Client: A phenylalanine sits on one of the target's helices, a turn away from a glutamate. The protein is a plasmid stabilization protein from the Parcubacteria group, and the binder is a nanobody.

Target: MAKYIVLTTSLFDREAGKLAKFHRNITDVLSSVIFVLENDPFNNSRHYDIRKLESVKHGEGQFRIRLGQWRIRYDVEDDKVILYSFRDRKEGY

Starting nanobody: EVQLVESGGGTVQPGGSLRLSCEVSGTSFEIISMGWDRQAPGKQRELVATINGDGETNYADSVKGRFAISRDKDKNTVYLEMNNLKPEDTAVYYCDVRYLDRSRGRFARSWGQGTQVTVSS

Here is the predicted structure of the unmutated complex.
């Protein structure tokens, strides 16, 4: 079976860059997320923290993967996974 | 930005082997993943293989078991060992690198200029 092709938007690219100024682990997070989404963007394995956001339209990032404090929104179109946003969910001080 | 230097392409007979390499250089960058795409005449570019920072690998189904991707983290170099080559492997192969561009403050992706692989009797 063909693997999925992961693509990014300009917004995603800039958001990742901004986070990297303050967080040294951003490349590790992206490395892991891209690997996961190339193989299992629908979470058929049920190994990942992935949710479909019912209030979000396709094309606007219906899926969210969570890795620790990090959230990435994406859609799946045919054999492509399109990453829309990369956010930090800061909680605490 | 980064510079990509590809090598290792050529012409071989069916069943032959080739080893592609791609060295990434530049300033203020950090590799996220490396890999290879290919484009055969009249076809769309397709993913061949990727390797991430943890050494995890992905392969297209058509090359699984015949191709092996690896990297040398000290040299920022990715390799593709291609064994048991078939005529359908004939394509231009592109080094494909995802990185964090710290000088521009953004995630980025670059492709090499491509190297021809031809498998014919």
């Amino acid at each position: 079976m063909a693997k999925y092709i992961v693509l990014t938007t300009s917004l995603f690219d800039r958001e990742a860059g901004k986070l990297a100024k303050f967080h040294r682990n951003i490349t590790d997070v992206l490395s892991s997320v891209i690997f996961v989404l190339e193989n299992d963007p629908f979470n058929n394995s049920r190994h990942y923290d992935i949710r479909k956001l019912e209030s979000v339209k396709h094309g606007e990032g219906q899926f969210r993967i969570r890795l620790g404090q990090w959230r990435i929104r994406y859609d799946v179109e045919d054999d492509k996974v399109i990453l829309y946003s990369f956010r930090d969910r800061k909680e605490g001080y | 930005e980064v510079q990509l230097v590809e090598s290792g392409g050529g012409t071989v007979q069916p069943g032959g082997s080739l080893r592609l390499s791609c060295e990434v250089s530049g300033t203020s960058f950090e590799i996220i993943s490396m890999g290879w795409d290919r484009q055969a005449p009249g076809k769309q570019r397709e993913l061949v293989a990727t390797i991430n920072g943890d050494g995890e690998t992905n392969y297209a189904d058509s090359v699984k078991g015949r191709f092996a991707i690896s990297r040398d983290k000290d040299k920022n170099t990715v390799y593709l060992e291609m064994n048991n080559l078939k005529p359908e492997d004939t394509a231009v192969y592109y080094c494909d690198v995802r990185y964090l561009d710290r000088s521009r403050g953004r995630f980025a992706r670059s492709w090499g200029q491509g190297t021809q692989v031809t498998v014919s009797s």

Consultant: Those are the target's Phe35 and Glu38. Numbering runs sequentially along each chain, without an antibody scheme. All structures and outcomes here are computed, with nothing measured. Substitutions are always in the binder, and each variant is built on and compared with the incumbent, the best design so far.

Client: What does Phe107Lys do?

Consultant: This CDR3 ring rests against target Thr8, Phe12 and Asp13, and its backbone hydrogen-bonds with that of Asp13. Lysine is predicted to be severely damaging, leaving no reliable binding arrangement. A charge is probably a poor replacement for a ring in partly nonpolar surroundings.

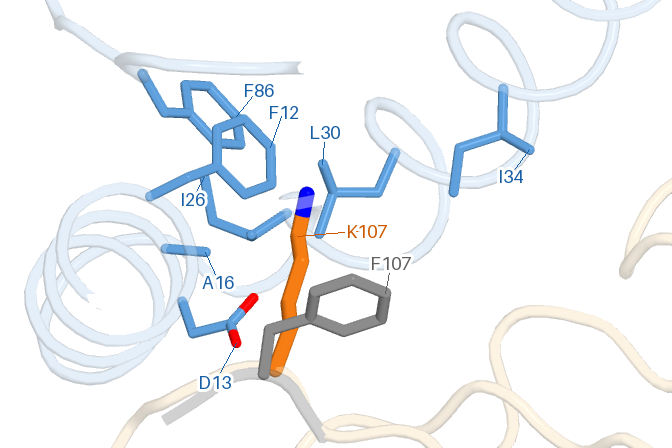
Phe107Lys is overlaid on the starting pose near Phe12, Asp13 and Leu30, with the old side chain gray, the new one orange and target residues blue. Only one of the repeated predictions is pictured each time, with dashes for its possible hydrogen bonds; the description keeps to bonds found in a majority of the models.

Client: And Asn52Phe?

Consultant: Asn52, in CDR2, hydrogen-bonds to the backbone of target Ser31. The variant is predicted to bind more tightly and becomes the incumbent. Phenylalanine lies across Ser31, Ile34 and Phe35, and covering this largely hydrophobic helix face likely outweighs the lost bond.

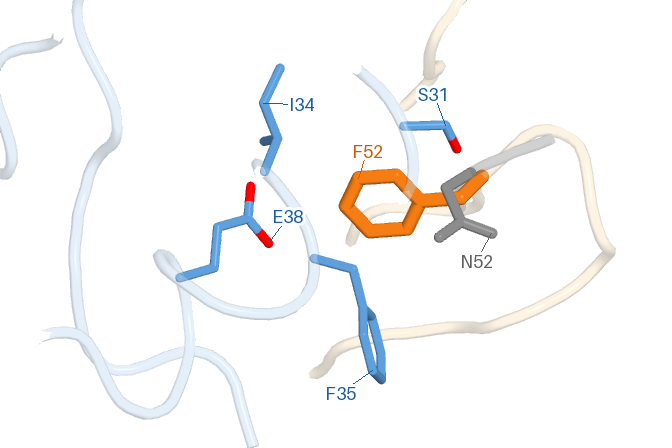
Asn52Phe is shown with target Ser31, Ile34, Phe35 and Glu38.

Client: What about Ile31Pro + Thr50Pro + Gly105Asp?

Consultant: Ile31 has no persistent contact, Thr50 hydrogen-bonds to target Glu38, and Gly105 grazes Arg14, Gly17 and Lys18. The combination is predicted to be advantageous, so all three carry forward. Asp105 forms a salt bridge with target Lys21, Pro50 only brushes Glu38, and Pro31 makes no lasting contact. Binder Gly53 loses its backbone bond to Ser31. The new charge pair may explain the gain, but no variant isolates it.

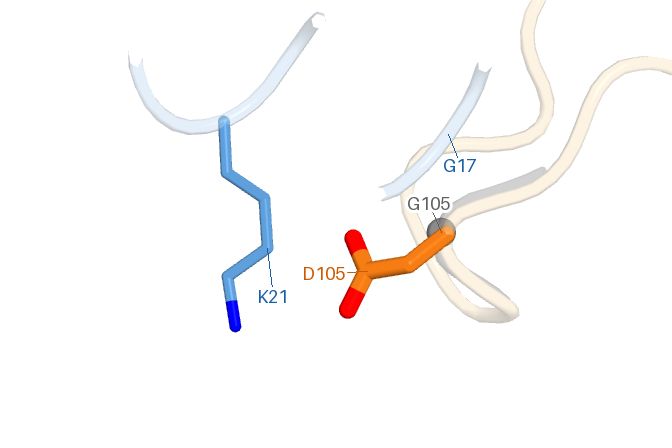
Gly105Asp is shown with target Gly17 and Lys21.

Client: How does Glu30Asn + Phe52Val + Tyr59Gln fare?

Consultant: Glu30 leans on target Thr27, Phe52 covers Ser31, Ile34 and Phe35, and Tyr59 skims Lys3. These changes are predicted to be very harmful, with no dependable pose. Valine may be too small to cover the helix, though the other substitutions could contribute.

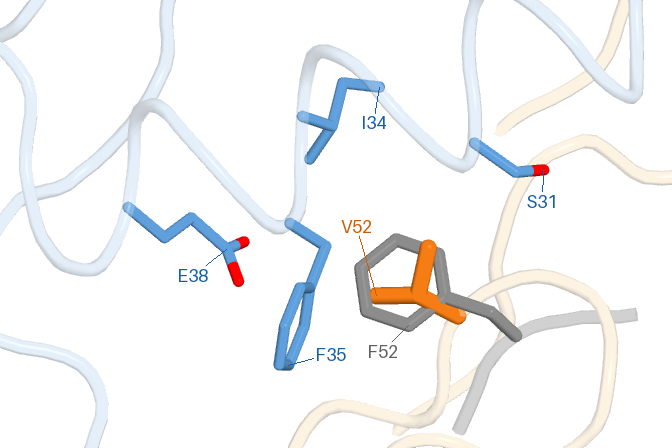
Phe52Val is shown with target Ser31, Ile34 and Phe35.

Client: And Arg102Leu?

Consultant: Arg102, in CDR3, touches target Ala20 and hydrogen-bonds to its backbone. Leucine is predicted to be tolerated, with no real gain, so the incumbent stays. It keeps no steady contact, while binder Leu100 trades Ala20 for Ala16 and Ile26. The arginine's bond appears dispensable.

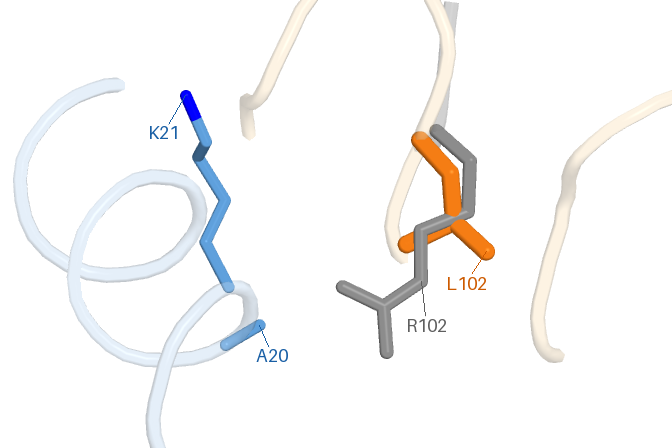
Arg102Leu is shown with target Ala20 and Lys21.

Client: What happens with Ser28Gly + Phe52Asn + Asn58Glu?

Consultant: Ser28 has no regular partner, Phe52 covers the helix face, and Asn58 hydrogen-bonds to target Lys3, Glu38 and Asn39 while touching Phe35. This variant is predicted to bind far more weakly. Asn52 hardly reaches Ser31 and Phe35, and Glu58 touches Phe35 and Asn39 without the old bonds. Binder Gly53 and Arg98 regain bonds to Ser31 and Val6, which apparently cannot compensate. Losing the ring fits the earlier result at 52, and an acid near Glu38 may add repulsion.

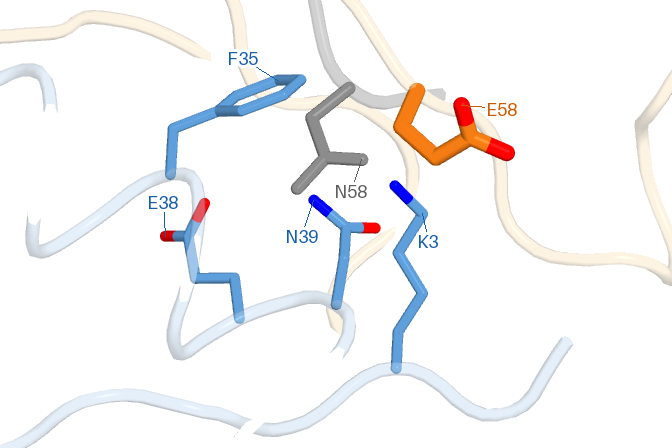
Asn58Glu is shown with target Lys3, Phe35, Glu38 and Asn39.

Client: And Glu30His + Arg102Tyr + Asp105Glu?

Consultant: The existing residues meet target Thr27, Ala20 and Lys21, respectively. Replacing them is predicted to be highly damaging, and no convincing complex forms. Glutamate keeps the charge at 105, so its extra length or either new ring could be responsible.

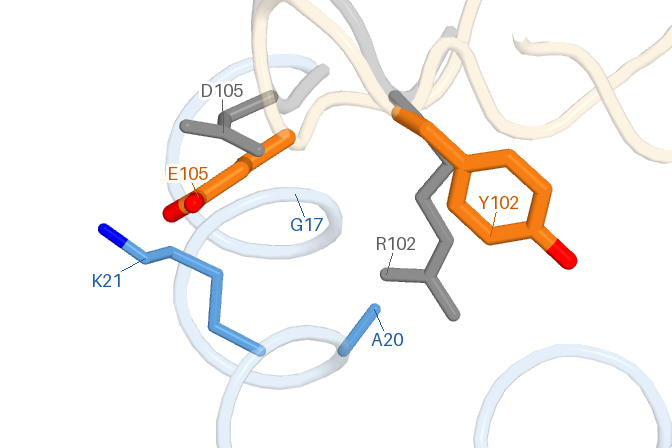
Asp105Glu and Arg102Tyr are overlaid on the incumbent's pose near target Gly17, Ala20 and Lys21.

Client: What does Pro50Tyr do?

Consultant: Pro50 makes only glancing contact with target Glu38. Tyrosine is predicted to be harmful. It presses against Glu38, and binder Leu47, Asn58 and Tyr59 pick up contacts with target Ala2. Those additions do not explain the loss, although a bulky ring might crowd the glutamate.

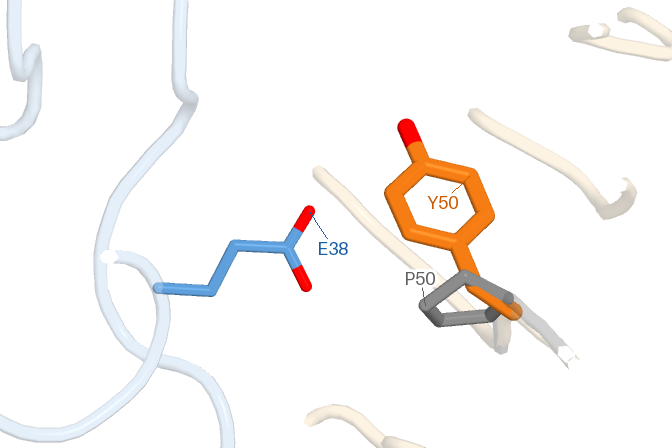
Pro50Tyr is shown with target Glu38.

Client: How about Phe107Arg?

Consultant: In the incumbent, the ring contacts target Thr8, Asp13 and Ile34, with the backbone bond to Asp13 intact. Arginine is predicted to be severely damaging, and no credible pose emerges. As with lysine, a positive charge seems unable to replace nonpolar packing, even with an aspartate nearby.

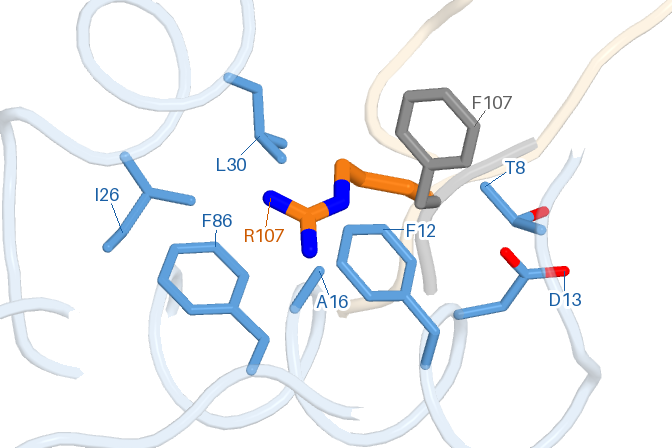
Phe107Arg is overlaid on the incumbent's pose near target Thr8, Phe12, Asp13 and Leu30.

Client: And Asn58Glu + Asp105Ser + Phe107Val?

Consultant: Asn58 bonds to target Lys3, Glu38 and Asn39, Asp105 pairs with Lys21, and Phe107 sits against Thr8, Asp13 and Ile34. The prediction is much weaker binding, without a trustworthy arrangement. Hydrogen bonds, a salt bridge and a ring are all at stake, so their shares cannot be separated.

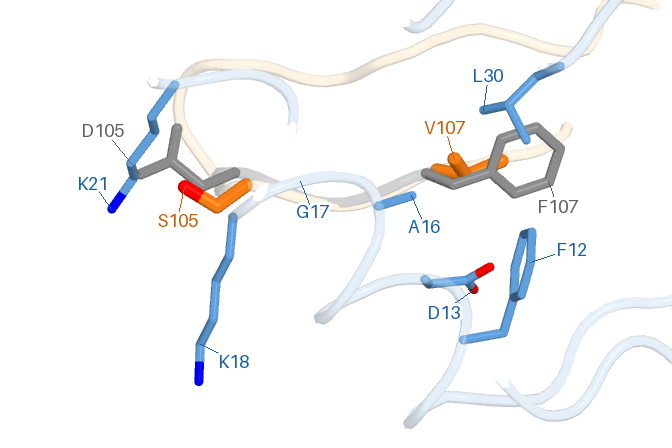
Phe107Val and Asp105Ser are shown with target Phe12, Asp13 and Lys21.

Client: What about Asn58Phe?

Consultant: This CDR2 amide hydrogen-bonds to target Lys3, Glu38 and Asn39. With phenylalanine, the nanobody is predicted to bind more weakly. The ring touches those residues and Phe35 but cannot supply the bonds, which probably matter more here than added bulk.

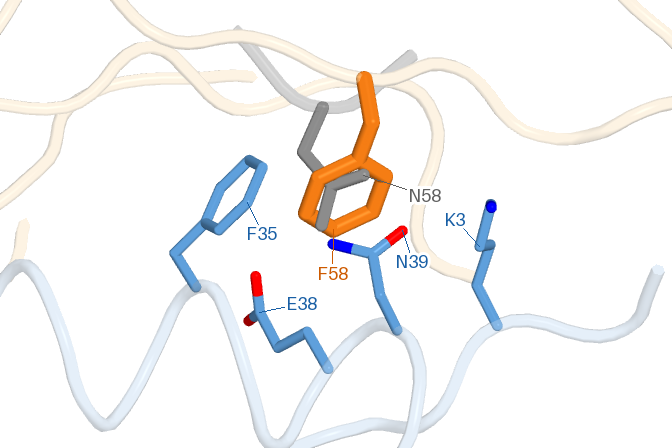
Asn58Phe is shown with target Lys3, Phe35, Glu38 and Asn39.

Client: And Phe52Tyr + Leu100Asp + Arg109Tyr?

Consultant: Phe52 lies on target Ser31, Ile34 and Phe35, Leu100 contacts Ala20 and Thr27, and Arg109 bonds to the backbone of Val6. Together the substitutions are predicted to be very harmful, leaving the pose unresolved. Putting a charge into leucine's nonpolar contact is one plausible cause.

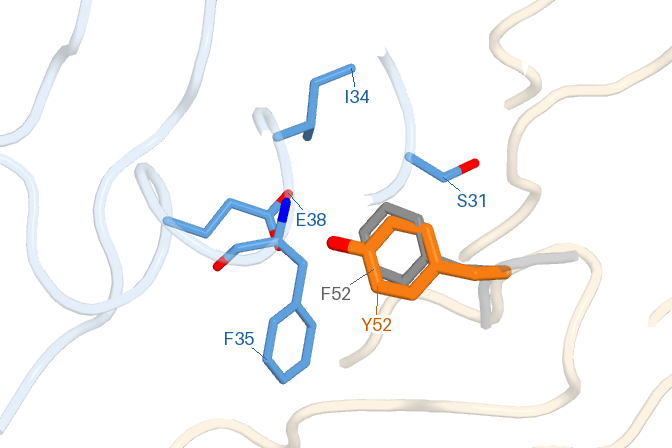
Phe52Tyr is overlaid on the incumbent's pose near target Ser31, Ile34, Phe35 and Glu38.

Client: What does Phe52Tyr do alone?

Consultant: It adds a hydroxyl to the ring on target Ser31, Ile34 and Phe35. That is predicted to be damaging, though less so than the preceding combination. Tyrosine keeps the packing and adds a hydrogen bond to Glu38, so the contacts leave the loss unexplained. Stripping water from the hydroxyl may cost more than the bond returns.

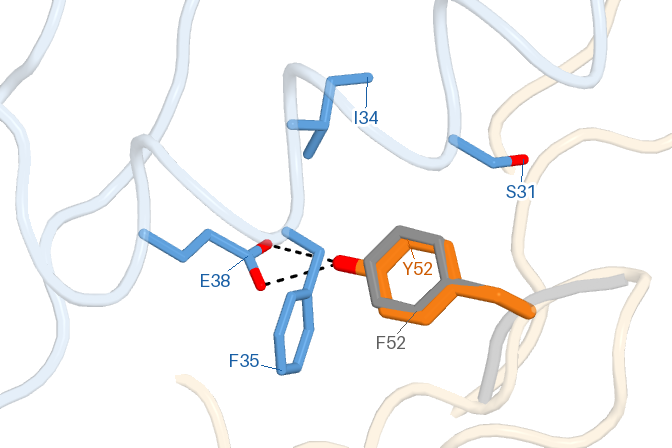
Phe52Tyr is shown with target Ser31, Ile34, Phe35 and Glu38.

Client: How does Arg98Lys + Leu100His + Arg102His fare?

Consultant: Arg98 lies against target Ile34 and forms a salt bridge with Glu38, Leu100 meets Ala20 and Thr27, and Arg102 bonds to Ala20. Binding is predicted to be far weaker, with no settled pose. Lysine may not reproduce arginine's reach, or histidine may be too polar at 100.

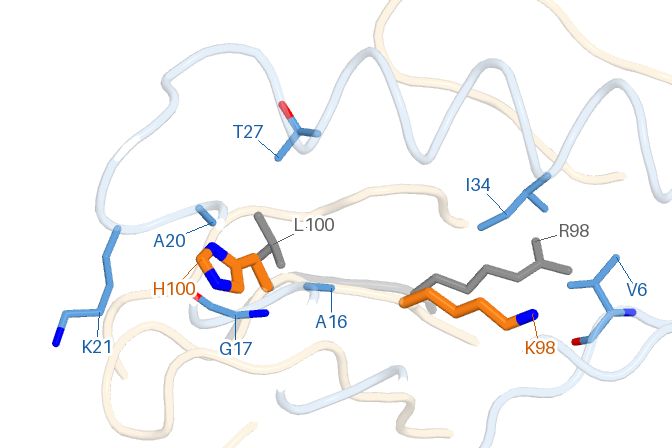
Leu100His and Arg98Lys are overlaid on the incumbent's pose near target Ala20, Thr27 and Ile34.

Client: And Asn58Ser?

Consultant: Asn58 again starts with bonds to target Lys3, Glu38 and Asn39. Serine is predicted to be harmful. It only grazes Phe35, Glu38 and Asn39. Taken with the phenylalanine result, this suggests the position needs both polarity and sufficient length.

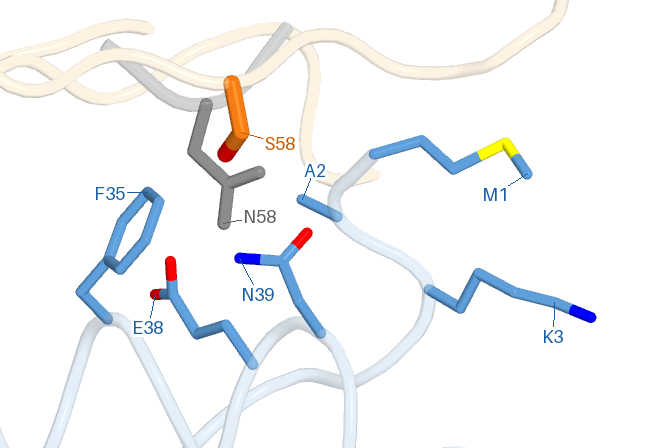
Asn58Ser is shown with target Lys3, Phe35, Glu38 and Asn39.

Client: What about Pro50Glu + Gly53Ser + Leu100Ala?

Consultant: Pro50 and Gly53 lightly touch target Glu38 and Ser31, respectively, while Leu100 rests on Ala20 and Thr27. The set is predicted to be highly damaging, and no reliable complex results. An acid facing Glu38 and lost leucine packing are both possible causes.

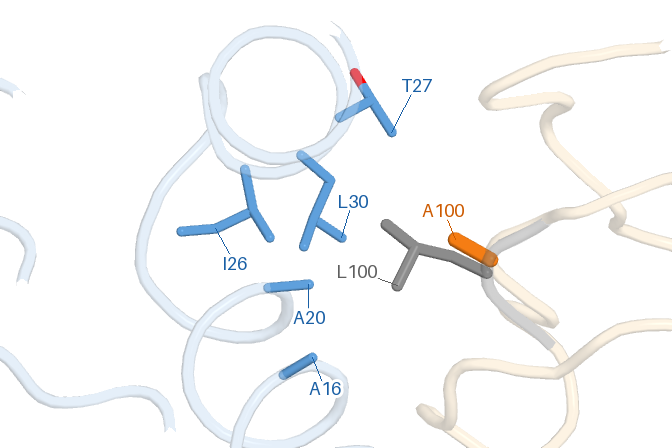
Leu100Ala is overlaid on the incumbent's pose near target Ala20, Ile26, Thr27 and Leu30.

Client: And Ile32Val + Glu56Ala + Arg102Phe?

Consultant: Ile32, in CDR1, contacts target Thr27, Leu30 and Ser31, with a backbone bond to Ser31. Glu56 touches Phe35, and Arg102 bonds to Ala20. This variant is predicted to bind more tightly and becomes the incumbent. Val32 and Ala56 retain their predecessors' contacts, while Phe102 just brushes Ala20. Binder Glu30 gains a hydrogen bond to Thr27, and Leu100 reaches Ile26 and Leu30. The loops may settle more snugly, but no single substitution can take the credit.

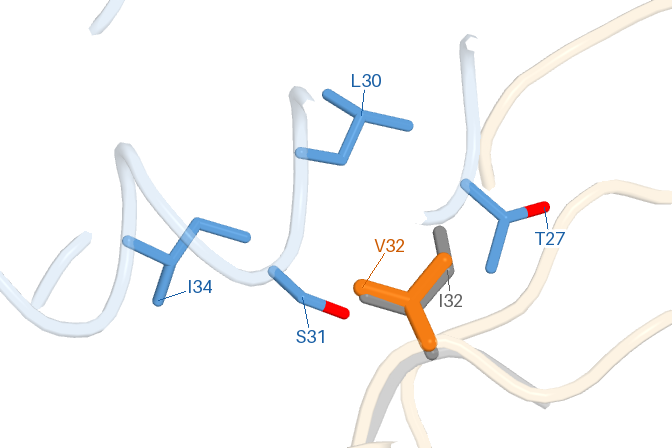
Ile32Val is shown with target Thr27, Leu30, Ser31 and Ile34.

Client: What happens with Phe52Tyr + Arg98Gly + Asp105Thr?

Consultant: Phe52 covers the helix face, while Arg98 and Asp105 form salt bridges with target Glu38 and Lys21. The variant is predicted to bind much more weakly. The pose shifts: Tyr52 leaves Ser31 and bonds to Glu38, Gly98 holds no contact, and Thr105 touches Gly17, Lys18 and Lys21 without a charge pair. Binder Ala56 and Asn58 lose Phe35, and Asn58 loses its Glu38 bond. Removing the salt bridges probably compounds the tyrosine penalty.

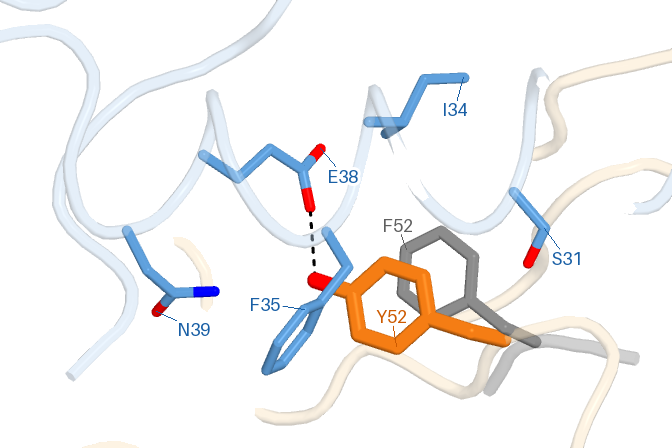
Phe52Tyr is shown with target Ile34, Phe35, Glu38 and Asn39.

Client: And Arg109Ile?

Consultant: Arg109 hydrogen-bonds to the backbone of Val6 in a target strand. Isoleucine is predicted to be harmless but no improvement, so arginine stays. It skims Val6, Leu7 and Thr8. Binder Arg45, Leu47 and Trp111 gain contacts with Ile5, Lys3 and Leu7, while Leu100 loses Ile26 and Phe107 loses Ile34. These changes may roughly cancel.

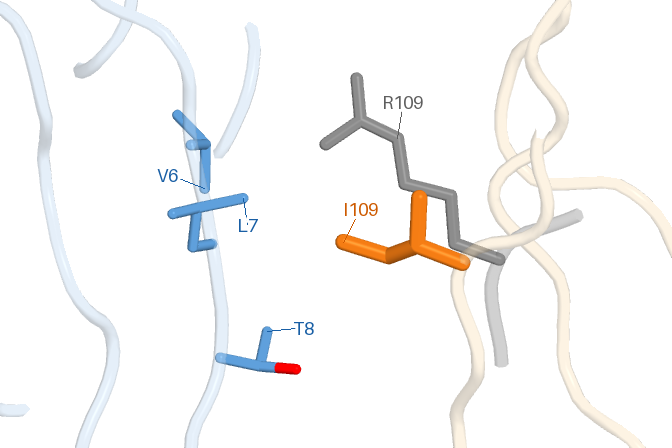
Arg109Ile is shown with target Val6, Leu7 and Thr8.

Client: Which design is best overall?

Consultant: The one carrying Ile31Pro + Ile32Val + Thr50Pro + Asn52Phe + Glu56Ala + Arg102Phe + Gly105Asp. It is predicted to bind far more tightly than the start, with a confidently modelled interface.

Final nanobody: EVQLVESGGGTVQPGGSLRLSCEVSGTSFEPVSMGWDRQAPGKQRELVAPIFGDGATNYADSVKGRFAISRDKDKNTVYLEMNNLKPEDTAVYYCDVRYLDFSRDRFARSWGQGTQVTVSS

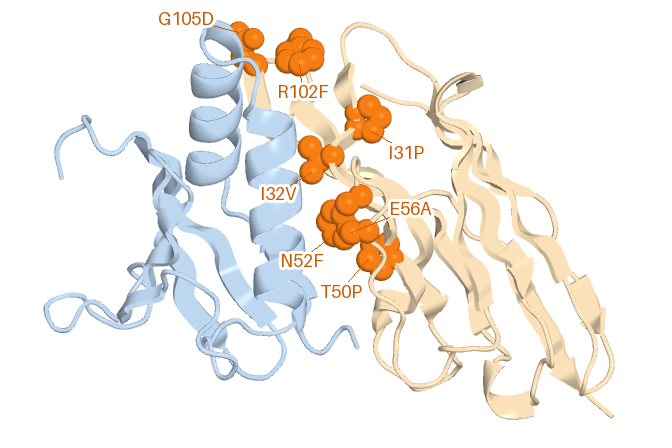
The final complex shows the target in pale blue, the binder in pale orange and side chains that differ from the start as orange spheres.

Client: What does this target want from a binder?

Consultant: The predictions favor phenylalanine at binder position 52, over target Ser31, Ile34 and Phe35, and at 107, against Thr8, Phe12, Asp13, Leu30 and Ile34. They favor asparagine at 58, bonding to Glu38 and Asn39.

The best design also places aliphatic Val32 and Leu100 around target Thr27 and Leu30, and pairs binder Arg98, Asp105 and Arg106 with Glu38, Lys21 and Asp13. That evidence is less direct, since none of these is changed alone. Positions 102 and 109 accept nonpolar replacements.

The predictions argue against a positive charge at 107, tyrosine at 50 or 52, and phenylalanine or serine at 58. They favor side chains matched to the local chemistry, and extra contacts alone are no sign of improvement.